User: A tryptophan sits in a loop of the target, a DUF2750 domain-containing protein, at a site lined with tyrosines and glutamates. What does a nanobody need to fit there?

The target sequence is MSQESESYYEGCEERYGAFIDAVAESREVWILVNEGGAFLKIYAEEEDFEYLPVWPDSDSAAQYAQGESGLVPHSVALPEFMKRWVEGLTQDKLEVGVWPGEDGSVWVLSPEELKAELTEVLSGF

The starting nanobody is QVQLQESGGGLVQAGGSLRLSCAASGSPVRHYVVTWYRQAPGKQREWVATMFLGFPIEYASSVEGRFTLSRDNAKNTVYLQMNSLKPEDTAVYYCNLKGPRGDYWGQGTQVTVSS

Backbone model:
């Protein structure tokens, strides 16, 4: 495995871990919404699926939205995310993409898989 | 929980081809870093190829141009197409899925290339 692919993978892993830790502490999940209140979804054309990008804080979400007018960070309280959003995303066949990198890297998982991870981390507090 | 089933190994003459399959259940394979390894008797496990969403597929220099890694999301299966096989490719081939919740391994499939 090349150093480039190791860096790509390590970047995703680091952002994933940092996201989990930040959300466990802040009890908030950050997304982007447009002026109409609709949340941003990303279509992965080659893989033919959609995902909700999520961030650990407002600044990270705002950084991603840079250069895109009408997108603003929006926080979702963790209890609301775990109960309502996970169900809604699953019904809509949306996955979750954790903190997309500038290189296009993103760790994607099902809403239920993310819920299970957060539940495990919170039980350790 | 993810379960993996490898298949497609066997005996083939040098210059021949085989296609290995790694079928997963319990979670989509695109959620994982997918890696094929191989291990010949008396040798250390050798990295063969890696696939991760959004990154170009990488191959070990010893197999590049001969092996092709691909994914069929509808069947939740990863394939390793092995062409122009050499006796040096003889090994047990393992599929590995690495994700944030777990690191999953298949049981391996034997590939034997005769001269």
């Amino acid at each position: 495995m090349s150093q480039e692919s190791e860096s790509y993978y390590e970047g995703c892993e680091e952002r994933y871990g940092a996201f989990i830790d930040a959300v466990a502490e802040s009890r908030e999940v950050w997304i982007l919404v447009n002026e109409g209140g609709a949340f941003l979804k990303i279509y992965a054309e080659e893989e033919d699926f959609e995902y909700l990008p999520v961030w650990p804080d407002s600044d990270s979400a705002a950084q991603y939205a840079q250069g895109e007018s009408g997108l603003v960070p929006h926080s979702v309280a963790l209890p609301e995310f775990m109960k309502r959003w996970v169900e809604g995303l699953t019904q809509d066949k949306l996955e979750v993409g954790v903190w997309p990198g500038e290189d296009g890297s993103v760790w994607v998982l099902s809403p239920e898989e993310l819920k299970a991870e957060l539940t495990e981390v919170l039980s350790g507090f | 929980q993810v379960q993996l089933q490898e298949s497609g190994g066997g005996l083939v003459q040098a210059g021949g081809s085989l296609r290995l399959s790694c079928a997963a259940s319990g979670s989509p394979v695109r959620h994982y870093v997918v890696t094929w390894y191989r291990q010949a008797p008396g040798k250390q496990r050798e990295w063969v190829a890696t696939m991760f969403l959004g990154f170009p597929i990488e191959y070990a220099s010893s197999v590049e141009g001969r092996f092709t890694l691909s994914r069929d999301n509808a069947k939740n299966t990863v394939y390793l197409q092995m062409n122009s096989l050499k006796p040096e490719d003889t090994a047990v081939y393992y599929c590995n899925l690495k994700g944030p919740r777990g690191d999953y391994w298949g049981q391996g499939t034997q590939v034997t290339v005769s001269s």

Model: Everything here, structures and outcomes alike, is a computer prediction of binding rather than a measurement. That tryptophan is the target's W107. Numbering runs sequentially along each chain, not by an antibody scheme. Changes are always in the nanobody, and each mutant is built on and compared with the best design so far.

User: In CDR3, R101 forms a salt bridge with the target's E117. What does R to E at position 101 do?

Model: It is expected to hurt. E101 hardly reaches E117, probably because an attraction has become a repulsion between two acids.

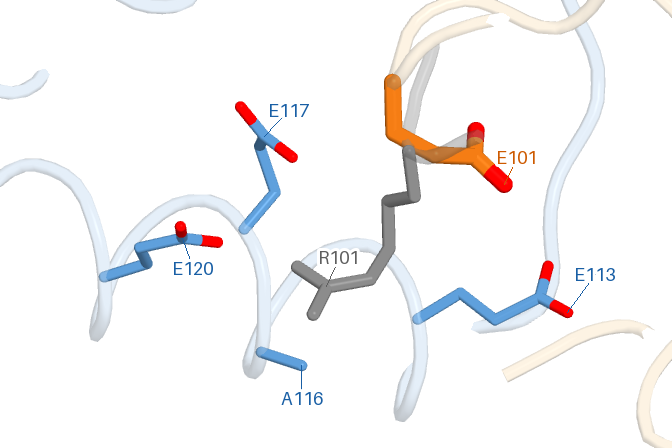
R to E at position 101 near the target's E113 and E117, with the old side chain gray, the new one orange and target residues blue. Dashes in these pictures mark polar contacts in a single prediction; the description keeps to bonds found in a majority of the models.

User: F55 in CDR2 lies against the target's E4, S5 and Y8. What about F to V at position 55?

Model: Little difference is expected, so F55 stays. Valine touches the target's Y8 and S105, while the nanobody's F52 loses Y8 and Y9. An aromatic ring seems unnecessary at 55.

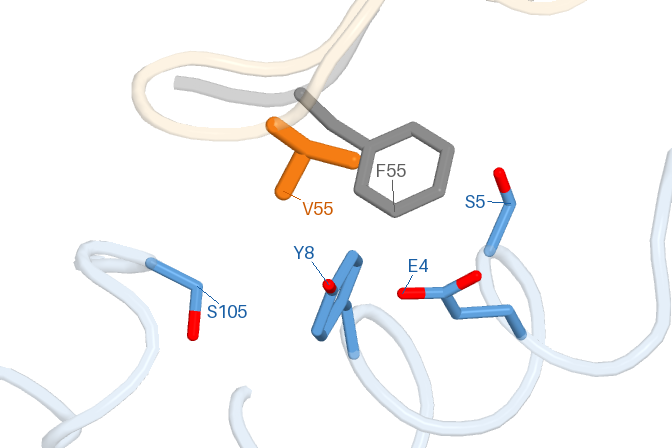
F to V at position 55, with the target's E4, S5, Y8 and S105.

User: F52, also in CDR2, meets the target's Y8, Y9 and W107. And F to Q at position 52?

Model: This is expected to hurt badly. The mutant cannot be placed reliably on the target, so its contacts are unknown. A polar amide may be a poor partner for that aromatic patch.

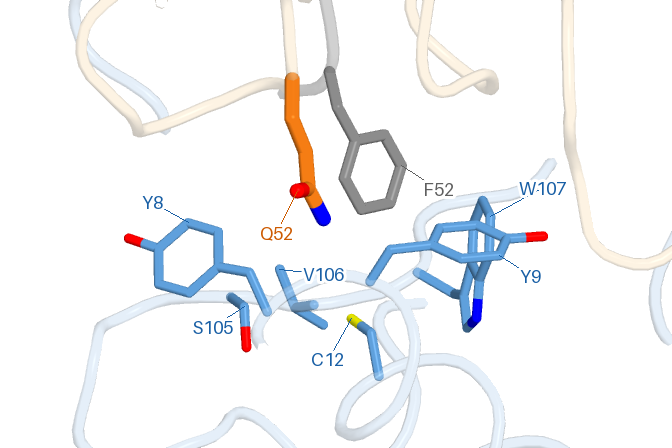
F to Q at position 52, with the target's Y8, Y9 and W107.

User: K98 in CDR3 rests on the target's Y9. How does K to F at position 98 fare?

Model: The prediction is about level, and lysine stays. The ring reaches the target's Y9, E13 and W107, but touching more residues brings no evident benefit.

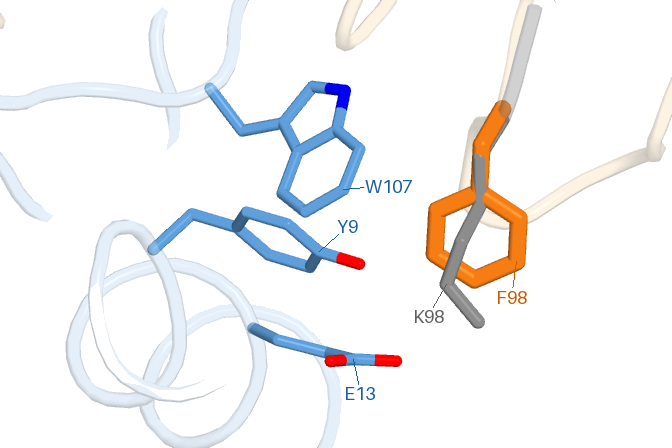
K to F at position 98, with the target's Y9, E13 and W107.

User: Take F55 again, against the target's E4, S5 and Y8. What of F to R at position 55?

Model: Arginine is expected to help, and this mutant becomes the best design so far. R55 still leans on E4 and Y8, and adds a salt bridge to E4 and a hydrogen bond to S5. Positive charge probably suits this acidic helix.

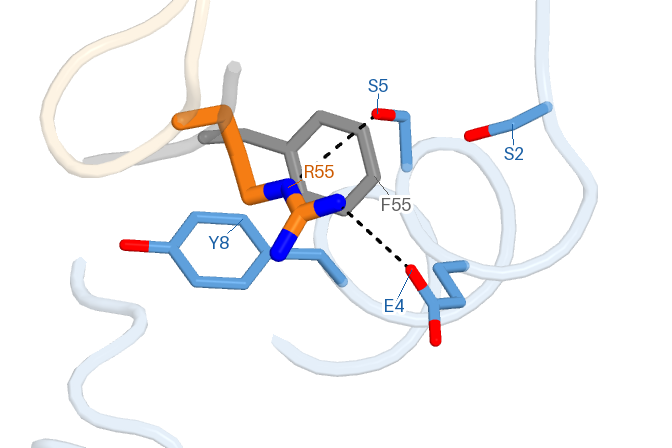
F to R at position 55, with the target's E4, S5 and Y8.

User: P100 in CDR3 sits against the target's Y16 and W107. What happens with P to T at position 100?

Model: The change is expected to hurt. Threonine touches the same two residues, so the contacts don't explain it. Proline's rigid ring may hold the loop in a useful shape.

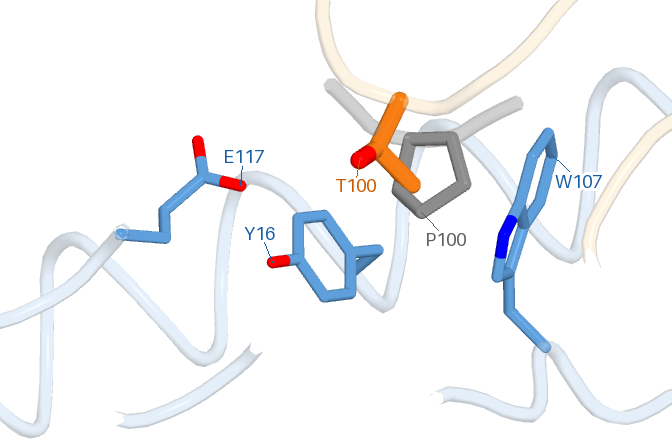
P to T at position 100, with the target's Y16 and W107.

User: G54 in CDR2 now only grazes the target's Y8. What about G to F at position 54?

Model: It is expected to help, and F54 is carried forward alongside R55. The ring settles against the target's A44, F49 and V106, likely covering a hydrophobic patch that glycine has no side chain to reach.

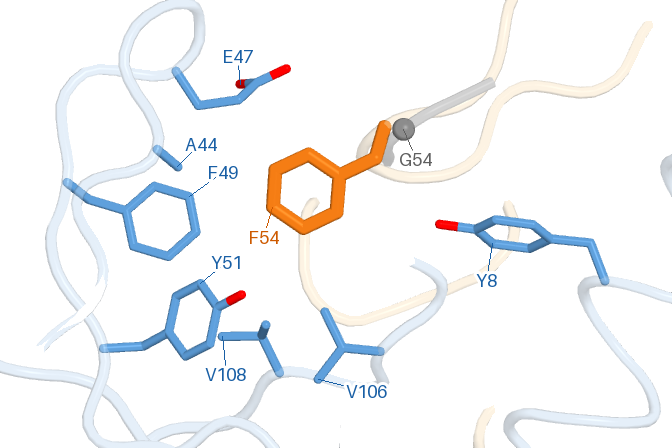
G to F at position 54, with the target's A44, F49 and V106.

User: Back at P100, beside the target's Y16 and W107, what does P to Y at position 100 do?

Model: Expect it to hurt a great deal. Tyrosine keeps both partners and adds the target's L109 and E117, but contacts shift elsewhere, with the nanobody's F52 leaving the target's Y9. As with threonine, the loop may miss proline's stiffness, and the extra bulk may nudge the nanobody out of place.

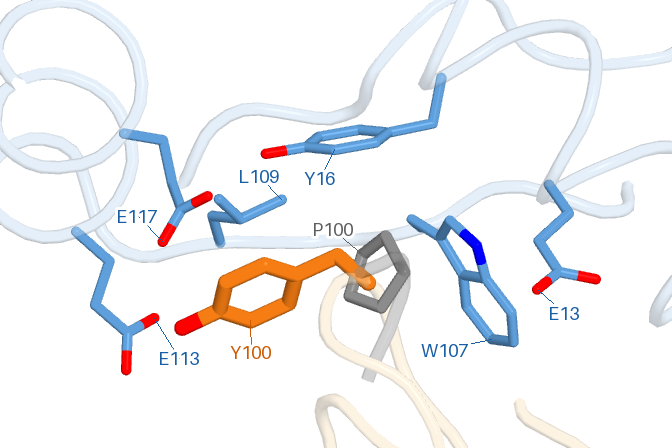
P to Y at position 100, with the target's Y16, W107, L109 and E117.

User: L53 in CDR2 contacts the target's E47, F49 and V108, and its backbone hydrogen-bonds to Y8. And L to Y at position 53?

Model: Tyrosine is expected to hurt. It hydrogen-bonds to the target's backbone at V106 and V108, but both it and the neighboring F54 lose the target's F49. The new bonds apparently fail to repay that hydrophobic contact.

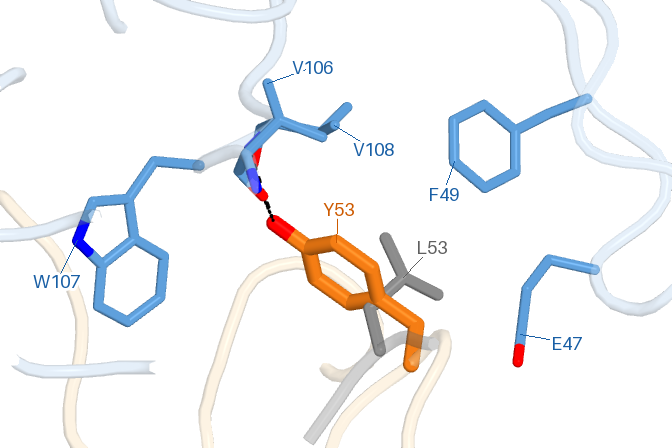
L to Y at position 53, with the target's F49, V106 and V108.

User: R30 in CDR1 lies along the target's F49 and makes a salt bridge with E95. How about R to P at position 30?

Model: That is expected to hurt. Proline keeps F49 but loses E95, and the adjacent H31 gives up its hydrogen bond to the target's E113. A short side chain with a constrained backbone may unsettle CDR1.

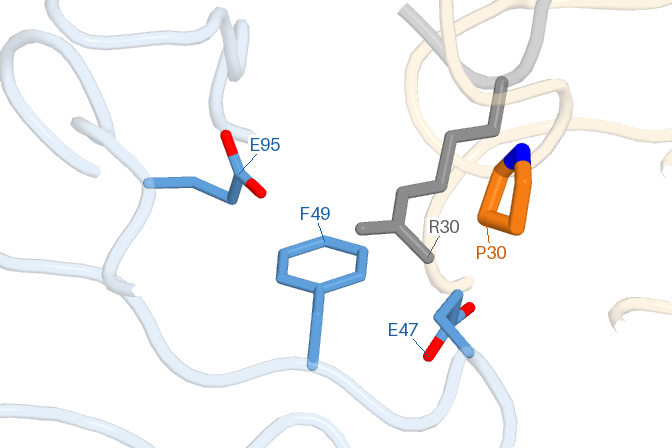
R to P at position 30, with the target's F49 and E95.

User: H31 hydrogen-bonds to the target's E95 and E113, nestles against V108, L109 and S110, and bonds to W107 through the backbone. What of H to R at position 31?

Model: It is expected to hurt severely, even though arginine forms salt bridges with both glutamates. It keeps S110 but loses V108 and L109, and the nanobody's L53 slips off the target's E47 and V108. Histidine's compact fit seems to matter more than charge.

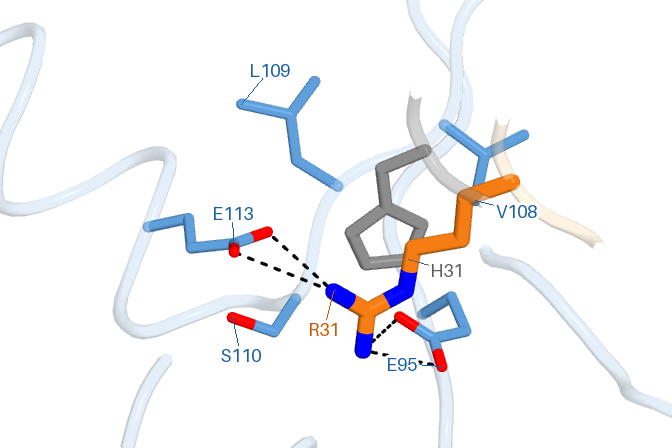
H to R at position 31, with the target's E95, V108, L109 and E113.

User: F54 covers the target's A44, F49 and V106. What does F to Y at position 54 do?

Model: One added hydroxyl is expected to hurt greatly. The ring trades A44 for the target's E47 and V108, both of which the nanobody's L53 loses. The patch may have no room for a polar tip.

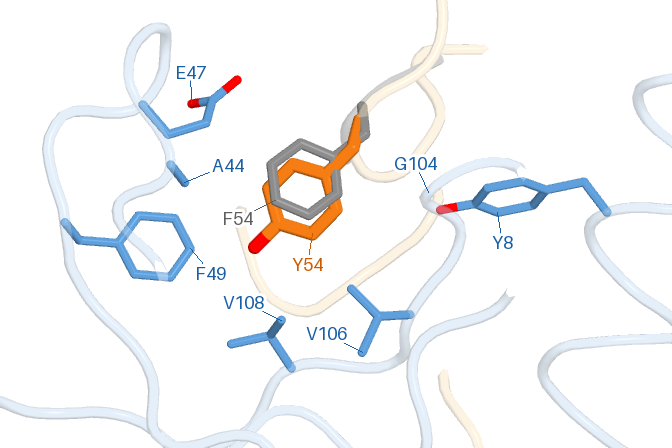
F to Y at position 54, with the target's A44, E47, F49, V106 and V108.

User: Return to H31, bonded to the target's E95 and E113 and tucked against V108 to S110. What about H to P at position 31?

Model: This too is expected to hurt badly. Proline touches E95, V108 and L109 but makes none of histidine's hydrogen bonds. Together with arginine, it suggests the spot needs both a snug fit and polar bonding.

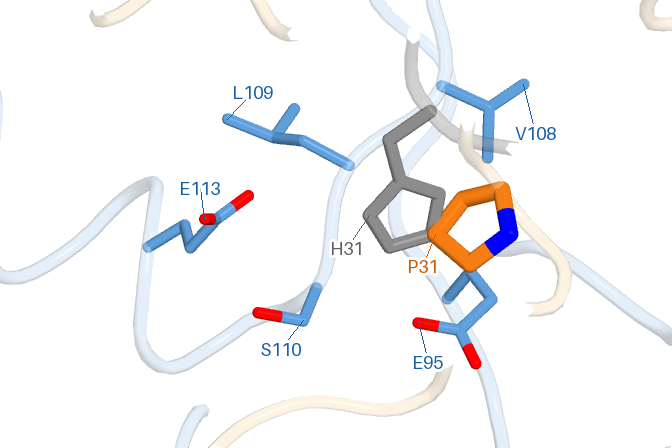
H to P at position 31, with the target's E95, V108, L109 and E113.

User: R55 pairs with the target's E4, hydrogen-bonds to S5 and leans on Y8. And R to K at position 55?

Model: No real shift is expected, so arginine remains. Lysine touches S5 and Y8 without the salt bridge, suggesting that a long, positive side chain near E4 is enough.

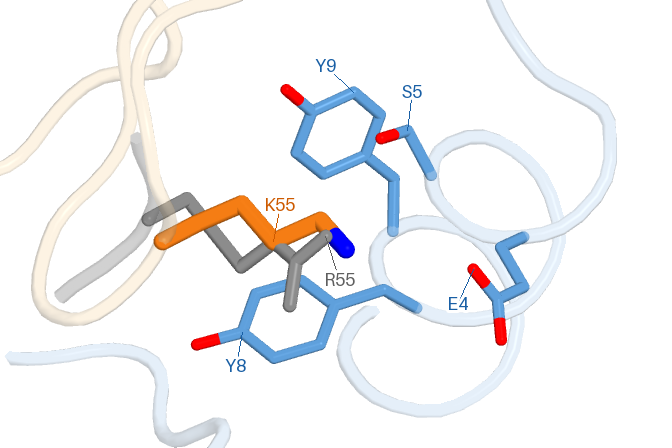
R to K at position 55, with the target's E4, S5 and Y8.

User: With the same R55 against the target's E4, S5 and Y8, how does R to P at position 55 fare?

Model: Proline is expected to hurt sharply. It only brushes Y8, the nanobody's F54 loses the target's F49, and the nanobody's E58 ends up near the like-charged E4. Since uncharged phenylalanine and valine are tolerated earlier, a distorted CDR2 backbone probably adds to the cost of losing the charge.

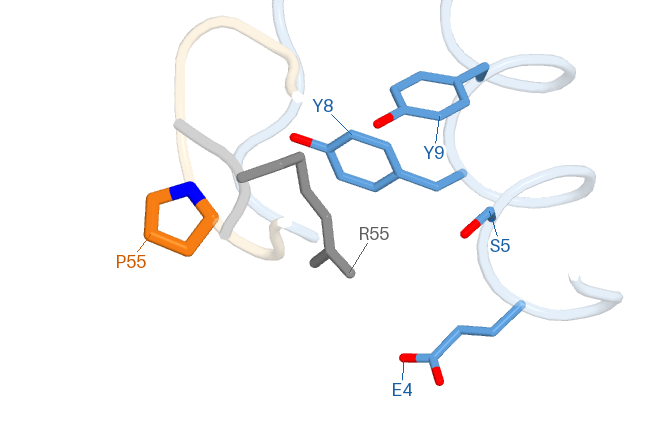
R to P at position 55, with the target's E4, S5 and Y8.

User: S27 in CDR1 hydrogen-bonds to the target's E113. What happens with S to V at position 27?

Model: The swap is expected to hurt. Valine scarcely meets E113, and the nanobody's R30 leaves the target's F49. The missing hydroxyl is a likely cause.

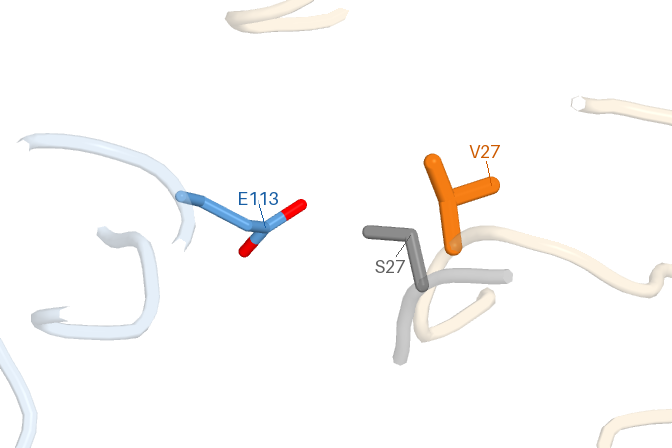
S to V at position 27, with the target's E113.

User: Y32 in CDR1 has only a glancing contact with the target's E113. What about Y to Q at position 32?

Model: It is expected to neither help nor hurt, and tyrosine stays. Glutamine makes no lasting contact with the target, so this position seems peripheral.

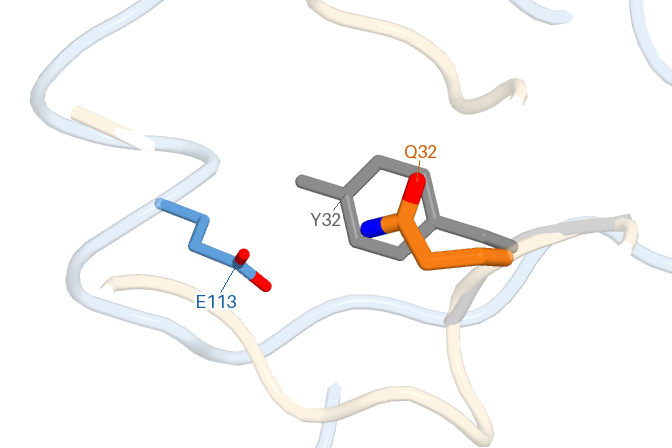
Y to Q at position 32, with the target's E113.

User: F52 now rests against the target's Y9 and W107. What does F to M at position 52 do?

Model: Methionine is expected to help a great deal, and it is carried forward. It touches the target's S5 and Y9, while the nanobody's F54 gains V108 and K98 trades its salt bridge with E13 for contact with Y9. Flexible yet nonpolar, unlike glutamine, it may let the surrounding residues settle better.

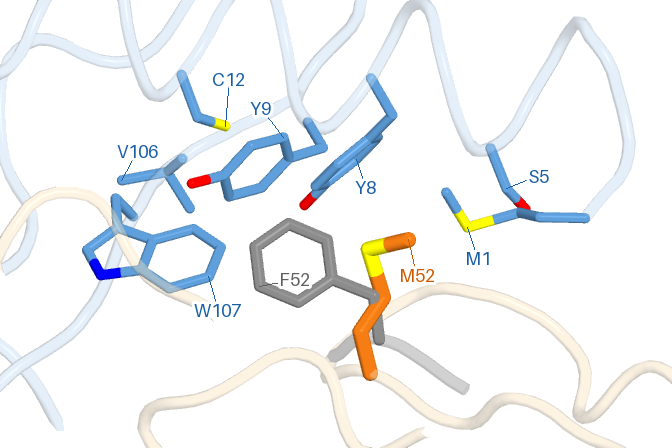
F to M at position 52, with the target's S5, Y9 and W107.

User: R30 still lies along the target's F49 and pairs with E95. And R to M at position 30?

Model: The predicted result is much the same, so arginine stays. Methionine touches both residues without a salt bridge. Set beside proline, it suggests that reach and backbone freedom count for more here than charge.

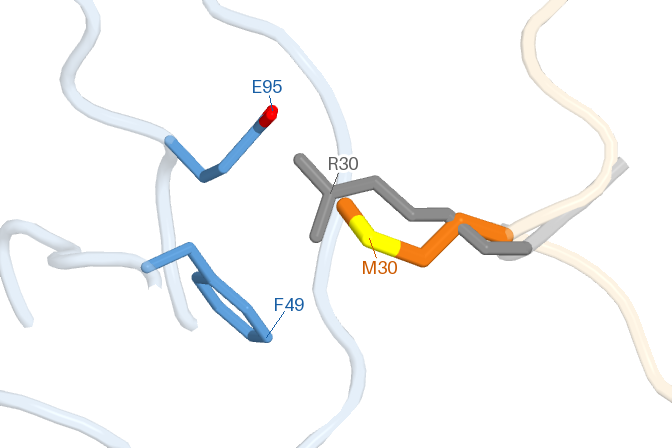
R to M at position 30, with the target's F49 and E95.

User: Which design comes out best overall?

Model: The one with F to M at position 52, G to F at position 54 and F to R at position 55, all in CDR2. It is predicted to bind far better than the start, with a confidently modelled interface.

Its sequence is QVQLQESGGGLVQAGGSLRLSCAASGSPVRHYVVTWYRQAPGKQREWVATMMLFRPIEYASSVEGRFTLSRDNAKNTVYLQMNSLKPEDTAVYYCNLKGPRGDYWGQGTQVTVSS

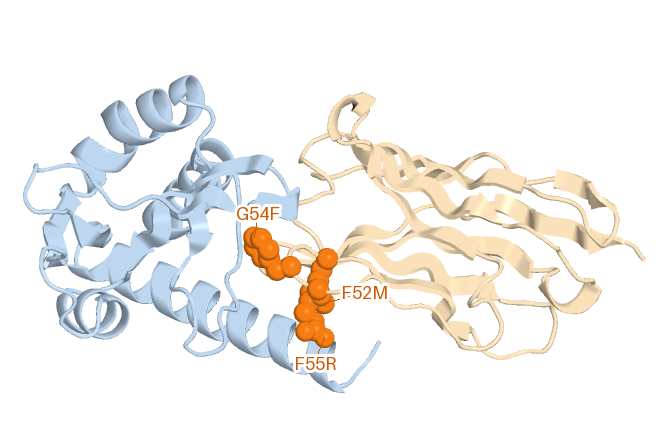
The final complex, with the target pale blue, the nanobody pale orange and the changed side chains as orange spheres.

User: So what does this target want from a binder?

Model: The predictions favor a nonpolar core in CDR2: flexible methionine at 52 against the target's S5 and Y9, leucine at 53 against F49, and phenylalanine at 54 over A44, F49, V106 and V108. Around it, they favor partners for the target's glutamates: arginine or lysine at 55 near E4, arginine at 101 for E117, serine at 27 for E113, and histidine at 31 bridging E95 and E113. Position 30 suits a long side chain, and 100 suits proline against the target's Y16 and W107. Positions 32 and 98 look more forgiving.

They disfavor an acid facing E117, glutamine or tyrosine in the nonpolar core, proline at 30, 31 or 55, and bulkier replacements at 31 or 100, even when these offer new contacts.